# Shaping a minibinder for ribosomal protein S17e

The target was archaeal S17e, a protein of the small (30S) ribosomal subunit.

Target sequence: MGNIRIKQIKKTARALVEIAENEMSPEFEKNKDVASKYFEFSSKKQCNLVVGYATHLKNAKKRREDKELETRVVIK

Starting 90-residue binder: SEEEEEDDEVFDQIFQIIDRYADEIEKEDDEEKIKEIKEKMVEELIELFKQYPVEEDMYSFVQFILKEDFGLDEKDPELAEYIELRLKEQ

Predicted structure:
């Protein structure tokens, strides 16, 4: 029951990050307005799930980039 | 990568839990029963987080969803206190 819906939520969230990363904030609530500029959501729950996952993806990418920079400094 | 795949699995389970309990709440008219369903949902989410080494933003994500979609926030002090106590048991 959830697999197709979950895959669509994750796909939409990935698209949002790809399109609007520079507009996004680490804060979930601020990203709701950003997401609404690019996507039309069928429900508040769908919107919140997409925004929540997209915000996580952005924060995880930032952590990965920071870890990469930290590793280069340490190795040198 | 490997960490990204593990995060996806945790989020899949979070999505399934939220979706399942939202369906139960939608079918229920009794405020007391709705509160019990919300508490069970929180307990299941806490048990999930005990099974996985989750990042702080996953806790923030869950708190965001509970507040926005289920009305579980600071303005409901009885339920908010319950959530905080259960999350701190981690």
């Amino acid at each position: 029951m959830g697999n197709i819906r979950i895959k669509q939520i994750k796909k939409t969230a990935r698209a949002l990050v790809e399109i609007a990363e520079n507009e996004m904030s680490p804060e979930f609530e601020k990203n709701k307005d950003v997401a609404s500029k690019y996507f039309e959501f069928s429900s508040k729950k769908q919107c919140n799930l997409v925004v929540g996952y997209a915000t996580h993806l952005k924060n995880a990418k930032k952590r990965r980039e920071d870890k990469e920079l930290e590793t280069r400094v340490v190795i040198k | 990568s490997e960490e990204e795949e593990e995060d996806d699995e945790v989020f899949d389970q979070i999505f399934q839990i939220i979706d399942r309990y939202a369906d139960e709440i939608e079918k229920e008219d009794d405020e007391e029963k709705i509160k019990e369903i919300k508490e069970k949902m929180v307990e299941e989410l806490i048990e999930l987080f005990k099974q996985y080494p989750v990042e702080e933003d996953m806790y923030s994500f869950v708190q965001f969803i509970l507040k926005e979609d289920f009305g579980l926030d600071e303005k409901d002090p009885e339920l908010a206190e319950y959530i905080e106590l259960r999350l701190k048991e981690q």

The site was a helical surface rich in lysine and arginine, with aromatic and aliphatic side chains among them. The binder met it mainly through helices 1 and 3. All structures and binding effects here were computed, not measured. Each variant was compared with its parent, the best design up to that point.

## 1. Phe64Leu/Glu68Asp

In binder helix 3, Phe64 lay against the target's Phe28, Glu29, Lys32 and Asn48, while Glu68 formed a salt bridge with Lys32. Relative to the parent, predicted affinity was lowered. The variant could not be placed reliably, so no contacts explained the loss.

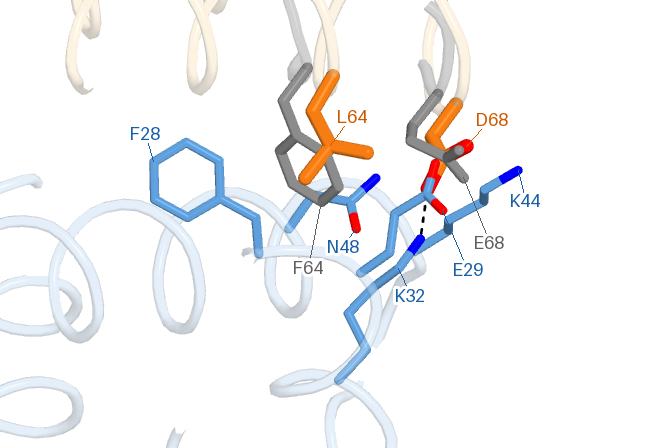
Phe64Leu/Glu68Asp near target Phe28, Glu29, Lys32 and Asn48, with old side chains gray, new ones orange and target residues blue. In every panel, a dashed line is a polar contact in that particular model; the text follows the consensus of the predictions, so the two can differ.

## 2. Asp7Asn/Phe15Ile

In binder helix 1, Asp7 touched target His56, and Phe15 covered Ile6, Lys10, Leu49 and Tyr53. So edited, the binder was predicted to bind about as strongly, and the parent stayed. Asn7 only grazed His56, while Ile15 met Ile6, Ile9 and Leu49. This greasy patch apparently accepted a branched chain in place of a ring.

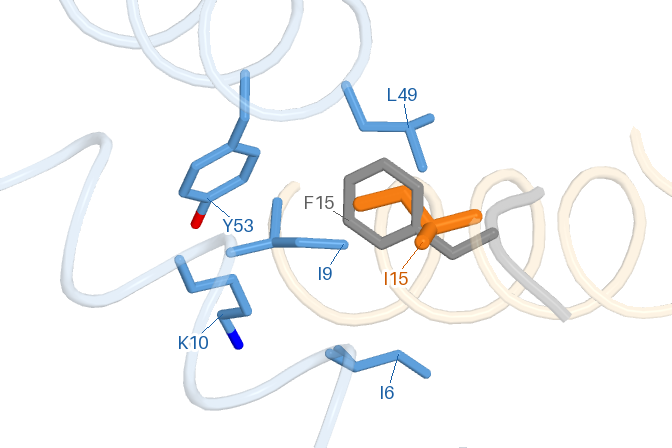
Phe15Ile beside target Ile6, Ile9, Leu49 and Tyr53.

## 3. Phe11Glu/Phe61Tyr

The binder's Phe11 (helix 1) rested on target Tyr53 and His56, and Phe61 (helix 3) on Phe28 and Gly52. Per the model, binding moved downward. Glu11 made a salt bridge to Lys10 and hydrogen bonds to Tyr53 and His56. Tyr61 bonded to Leu49's backbone but left Phe28. The new polar contacts may not have repaid the cost of shedding water.

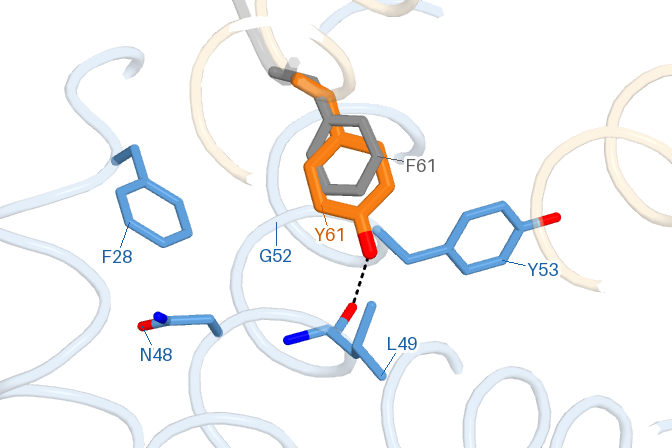
Phe61Tyr beside target Phe28, Leu49 and Gly52.

## 4. Phe61Met/Asp69Asn

Binder Phe61 sat on target Phe28 and Gly52, while Asp69, also in helix 3, touched Lys45 and hydrogen-bonded to Asn48. After these replacements, the modelled binder held on far more tightly, and it became the parent.

Met61 kept both contacts and added Tyr53, perhaps because a flexible chain fitted better than a rigid ring. Asn69 kept the Asn48 bond and gained one to Lys45's backbone: an amide can donate a hydrogen bond, which a carboxylate cannot. Either replacement, or both, could have supplied the gain.

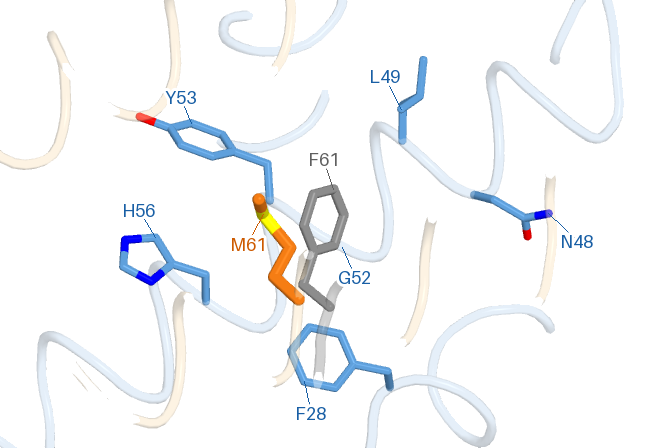
Phe61Met among target Phe28, Gly52, Tyr53 and His56.

## 5. Asp12Glu/Asn69Gln

Asp12, in binder helix 1, paired with target Lys10, and Asn69 bonded to Asn48 and the Lys45 backbone. The computed verdict was far worse. Glu12 traded the salt bridge for contact with Ile6, and Gln69 touched Lys45 but lost both hydrogen bonds. One extra methylene apiece probably carried the polar groups past their partners.

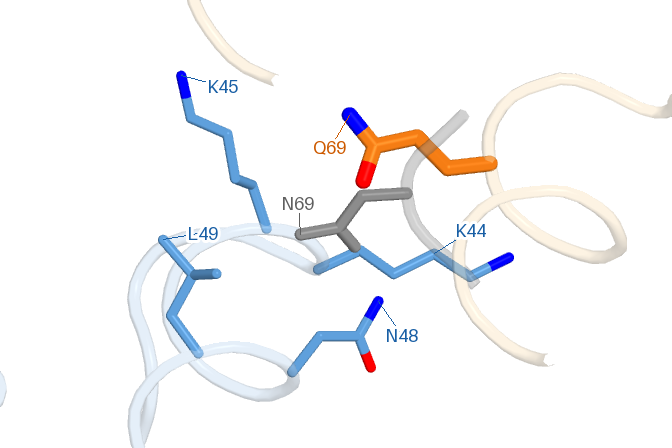
Asn69Gln beside target Lys45 and Asn48.

## 6. Asp23His/Asp57Val

Binder Asp23 (helix 1) paired with target Arg5. Asp57 (helix 3) paired with Arg63, touched Asn59 and hydrogen-bonded to His56. With these replacements, predicted binding came out weaker. His23 merely brushed Asn3, and Val57 leaned on Thr55 and His56. Both salt bridges were gone, and valine's inability to hydrogen-bond through its side chain may have mattered.

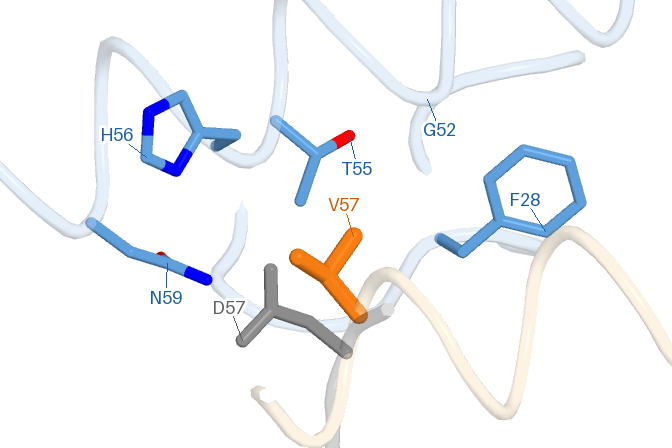
Asp57Val near target Thr55, His56 and Asn59, with the old binder overlaid on the new pose.

## 7. Asp8Leu/Asp19Glu

In binder helix 1, Asp8 formed salt bridges with target Lys10 and Arg14 and a hydrogen bond with Tyr53, while Asp19 paired with Arg5. Modelled affinity fell below the parent's. Glu19 reached both Arg5 and Lys45, but Leu8 only rested on Tyr53. Losing Asp8's polar network seemed the likelier cause.

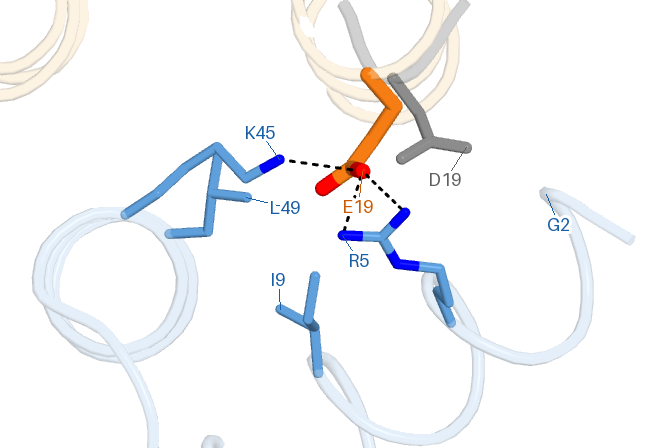
Asp19Glu near target Arg5 and Lys45.

## 8. Asp8Met/Asp19Glu

The same binder aspartates were replaced, Asp8 facing target Lys10, Arg14 and Tyr53, and Asp19 facing Arg5. This binder was expected to bind less strongly than the parent. Glu19 again bridged Arg5 and Lys45, while Met8 found no lasting partner. A hydrophobic chain seemed ill suited to position 8's charged surroundings, although Glu19, present both times, could not be cleared.

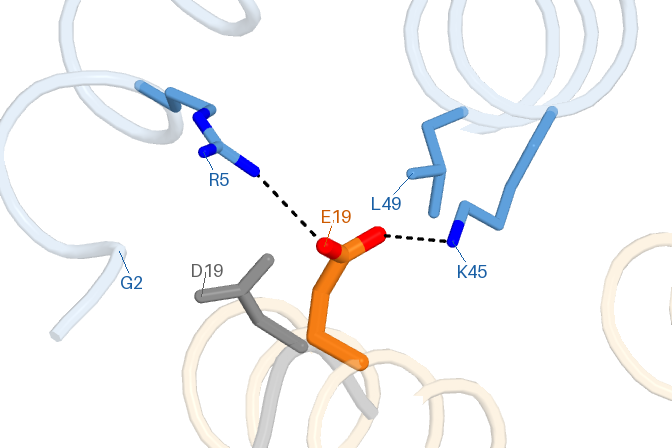
Asp19Glu with target Gly2, Arg5, Lys45 and Leu49.

## 9. Ala22Asp/Asp57Ser

Ala22, in binder helix 1, had no regular target contact, whereas Asp57 engaged target His56, Asn59 and Arg63. According to the model, binding moved upward, making this the new parent.

Asp22 formed a salt bridge with Lys45, though nearby Asp23 lost its own with Arg5. Ser57 gave up Arg63 but, unlike valine, kept the His56 hydrogen bond, suggesting that a small polar group sufficed there. The two contributions could not be separated.

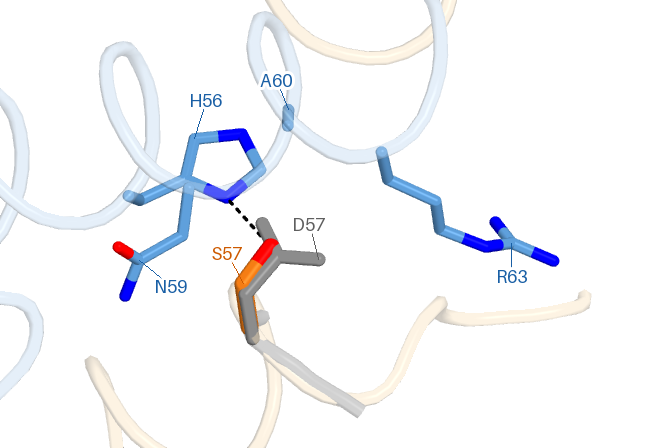
Asp57Ser near target His56, Asn59 and Arg63.

## 10. Glu3Tyr/Asp7Ile

Early in binder helix 1, Glu3 touched target Arg64, and Asp7 now hydrogen-bonded to His56. After the replacements, the predicted grip was looser. Tyr3 made no persistent contact, and Ile7 hardly reached His56. Removing two acids beside a basic stretch of the target probably cost attraction.

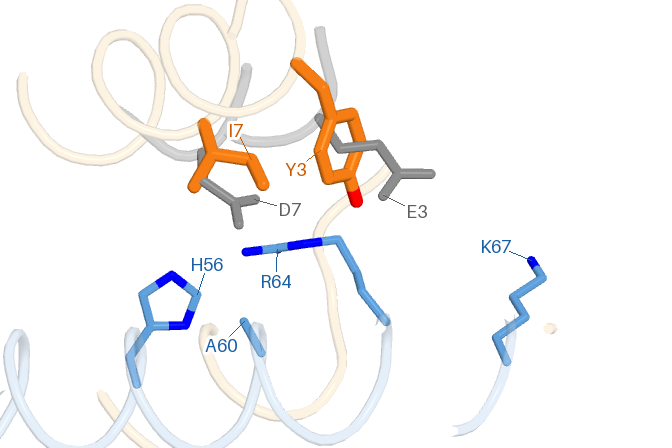
Glu3Tyr/Asp7Ile near target His56, Arg64 and Lys67.

## 11. Glu4Asp/Met61Phe

Glu4, in binder helix 1, paired with target Arg64, and Met61 contacted Phe28, Gly52, Tyr53 and His56. The model's call was worse. Asp4 seemed too short to hold Arg64, and Phe61 missed His56. This was consistent with methionine fitting better, but the lost salt bridge could also have explained it.

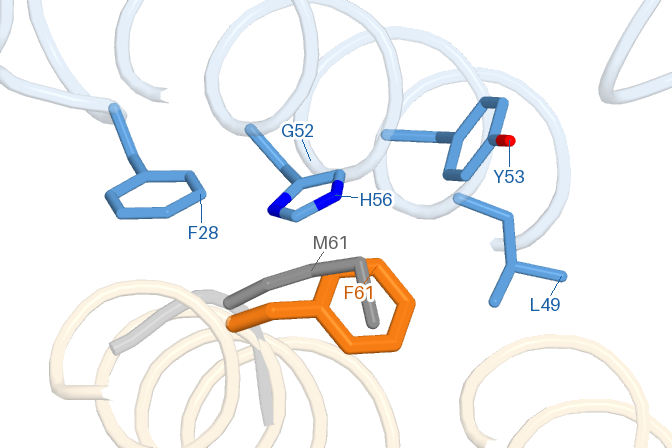
Met61Phe among target Phe28, Gly52, Tyr53 and His56.

## 12. Met61Phe/Phe64Ala

Binder Met61 lay between target Phe28 and His56, and Phe64 spanned Phe28, Glu29, Lys32, Asn48, Val51 and Gly52. With both replaced, computed binding came out far weaker. The binder shifted, Phe61 moved from Tyr53 and His56 toward Asn48 and Leu49, and Ala64 retained only Phe28. A methyl group presumably left the ring's space unfilled.

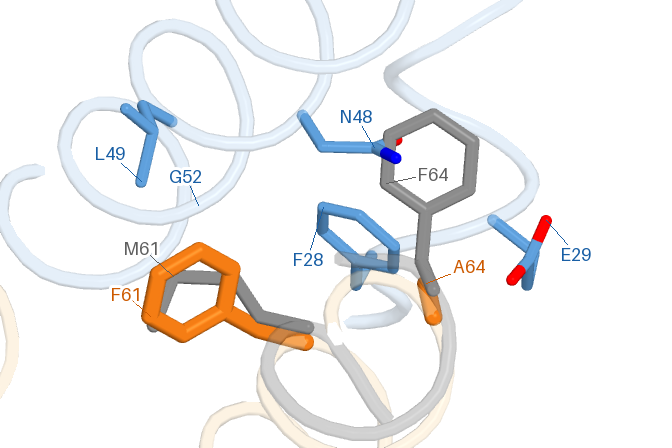
Met61Phe/Phe64Ala near target Phe28, Asn48 and Gly52, with the old binder superimposed on the new pose.

## 13. Asp8Gln/Phe64Thr

Binder Asp8 held target Arg14 and Tyr53, while Phe64 covered the patch around Phe28. Against the parent, predicted affinity dropped sharply. Gln8 only skimmed Lys10, Arg14 and Tyr53, and Thr64 touched Phe28 alone. Polarity without charge seemed insufficient at position 8, and threonine too small at 64.

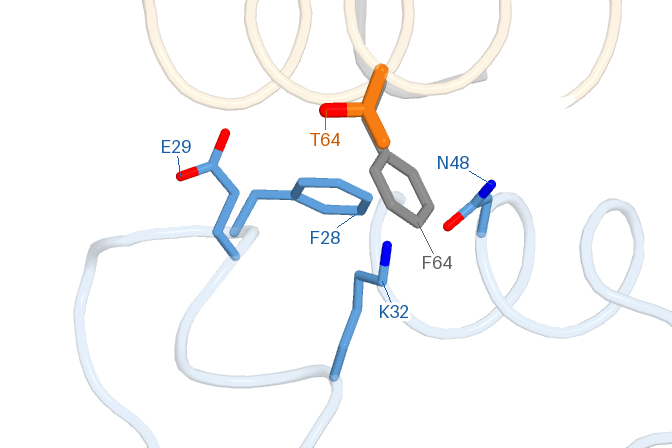
Phe64Thr near target Phe28, Glu29 and Lys32, with the old binder overlaid on the new pose.

## 14. Asp7Tyr/Phe11Tyr

Binder Asp7 bonded to target His56, and Phe11 nestled against Ile9, Lys10 and Tyr53. The edited binder was predicted to bind less strongly. Its pose changed, with Tyr7 on Arg63 and Tyr11 on Tyr53 and His56. The added bulk may have displaced it, since the Asp8 salt bridge to Arg14 and the Ser57 bond to His56 also broke.

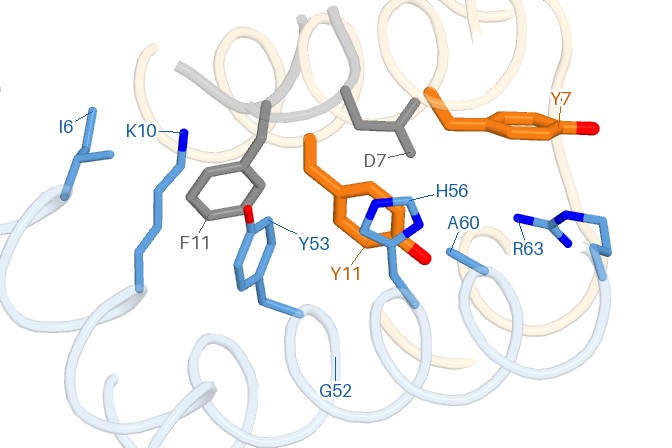
Asp7Tyr/Phe11Tyr near target Tyr53, His56 and Arg63.

## 15. Ser57Ile/Phe64Tyr

Binder Ser57 hydrogen-bonded to target His56, and Phe64 occupied the patch around Phe28. In the model, binding moved steeply downward. Ile57 touched Phe28, Thr55 and His56 without that bond. Tyr64 kept Phe28 and bonded to Glu29, but lost Lys32, Asn48, Val51 and Gly52. Its hydroxyl may have kept the ring from seating, though Ile57 could have shared the blame.

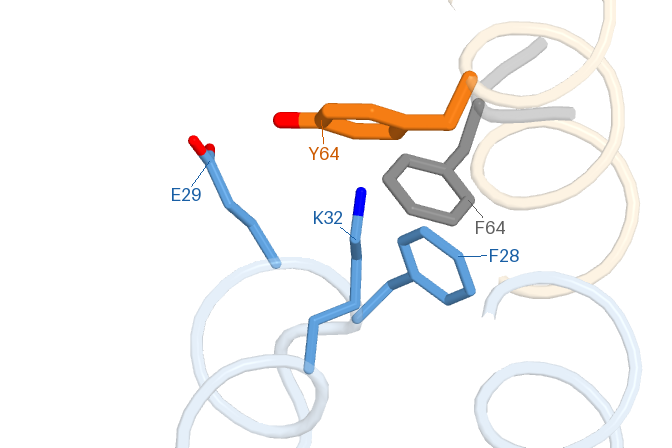
Phe64Tyr beside target Phe28, Glu29 and Lys32, with the old binder superimposed on the new pose.

## 16. Phe11Pro/Phe15Tyr

Binder Phe11 contacted target Ile9, Lys10 and Tyr53, and Phe15 met Arg5, Ile6, Ile9 and Leu49. After these replacements, the modelled binder held on about as tightly, so the parent remained. Pro11 kept only Tyr53. Tyr15 retained the aliphatic contacts and hydrogen-bonded to the backbones of Leu49 and Tyr53, perhaps offsetting the lost ring and proline's usual cost in a helix.

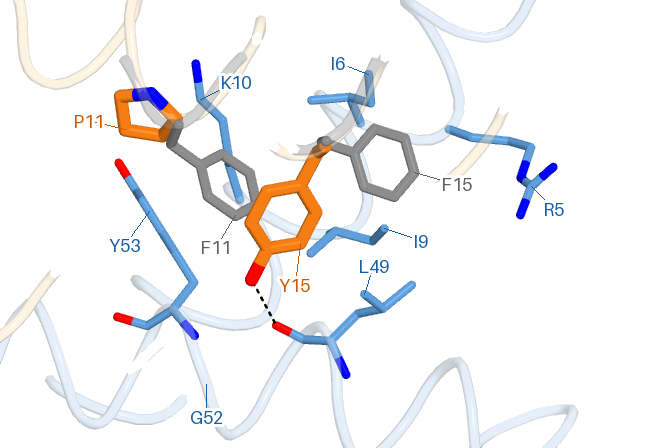
Phe11Pro/Phe15Tyr near target Ile6, Ile9, Leu49 and Tyr53.

## The final design

Variant 9 was the best overall, carrying Ala22Asp/Asp57Ser/Phe61Met/Asp69Asn. It was predicted to bind far better than the starting design, with a confidently modelled interface.

Final sequence: SEEEEEDDEVFDQIFQIIDRYDDEIEKEDDEEKIKEIKEKMVEELIELFKQYPVEESMYSMVQFILKENFGLDEKDPELAEYIELRLKEQ

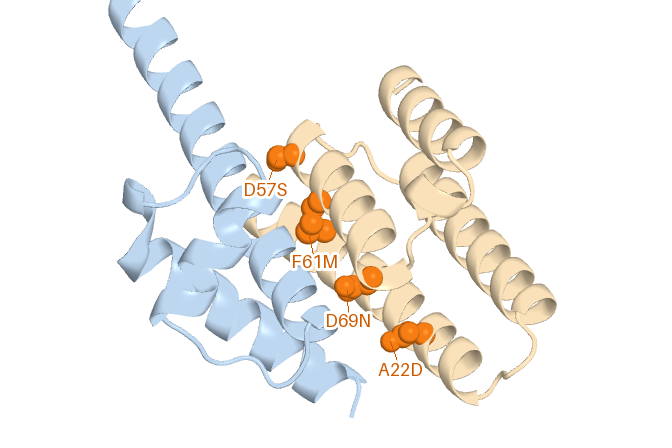
The final complex, with the target pale blue, the binder pale orange and side chains differing from the start as orange spheres.

## What S17e wanted from a binder

Because replacements came in pairs, preferences at single positions remained inferences. The predictions favored a hydrophobic center on binder helix 3: phenylalanine at 64 against target Phe28, and flexible methionine at 61 over Gly52 and Tyr53. Every variant that replaced Phe64, whether with a smaller residue or tyrosine, lost predicted affinity. On helix 1, binder Phe11 and Phe15 covered the surface around target Ile9 and Tyr53, and position 15 seemed to tolerate isoleucine or tyrosine.

Around that center, the predictions favored short polar side chains on the binder: asparagine at 69 for target Asn48 and the Lys45 backbone, and serine at 57 for His56. Acids suited the basic rim, with binder Glu4 facing target Arg64, Asp8 facing Arg14, Asp12 facing Lys10, Asp19 facing Arg5 and Asp22 facing Lys45.

The predictions argued against removing the charge at binder position 8, putting branched hydrophobic residues at 7 or 57, and changing the length of polar side chains that already reached their partners, as at 4, 12 and 69.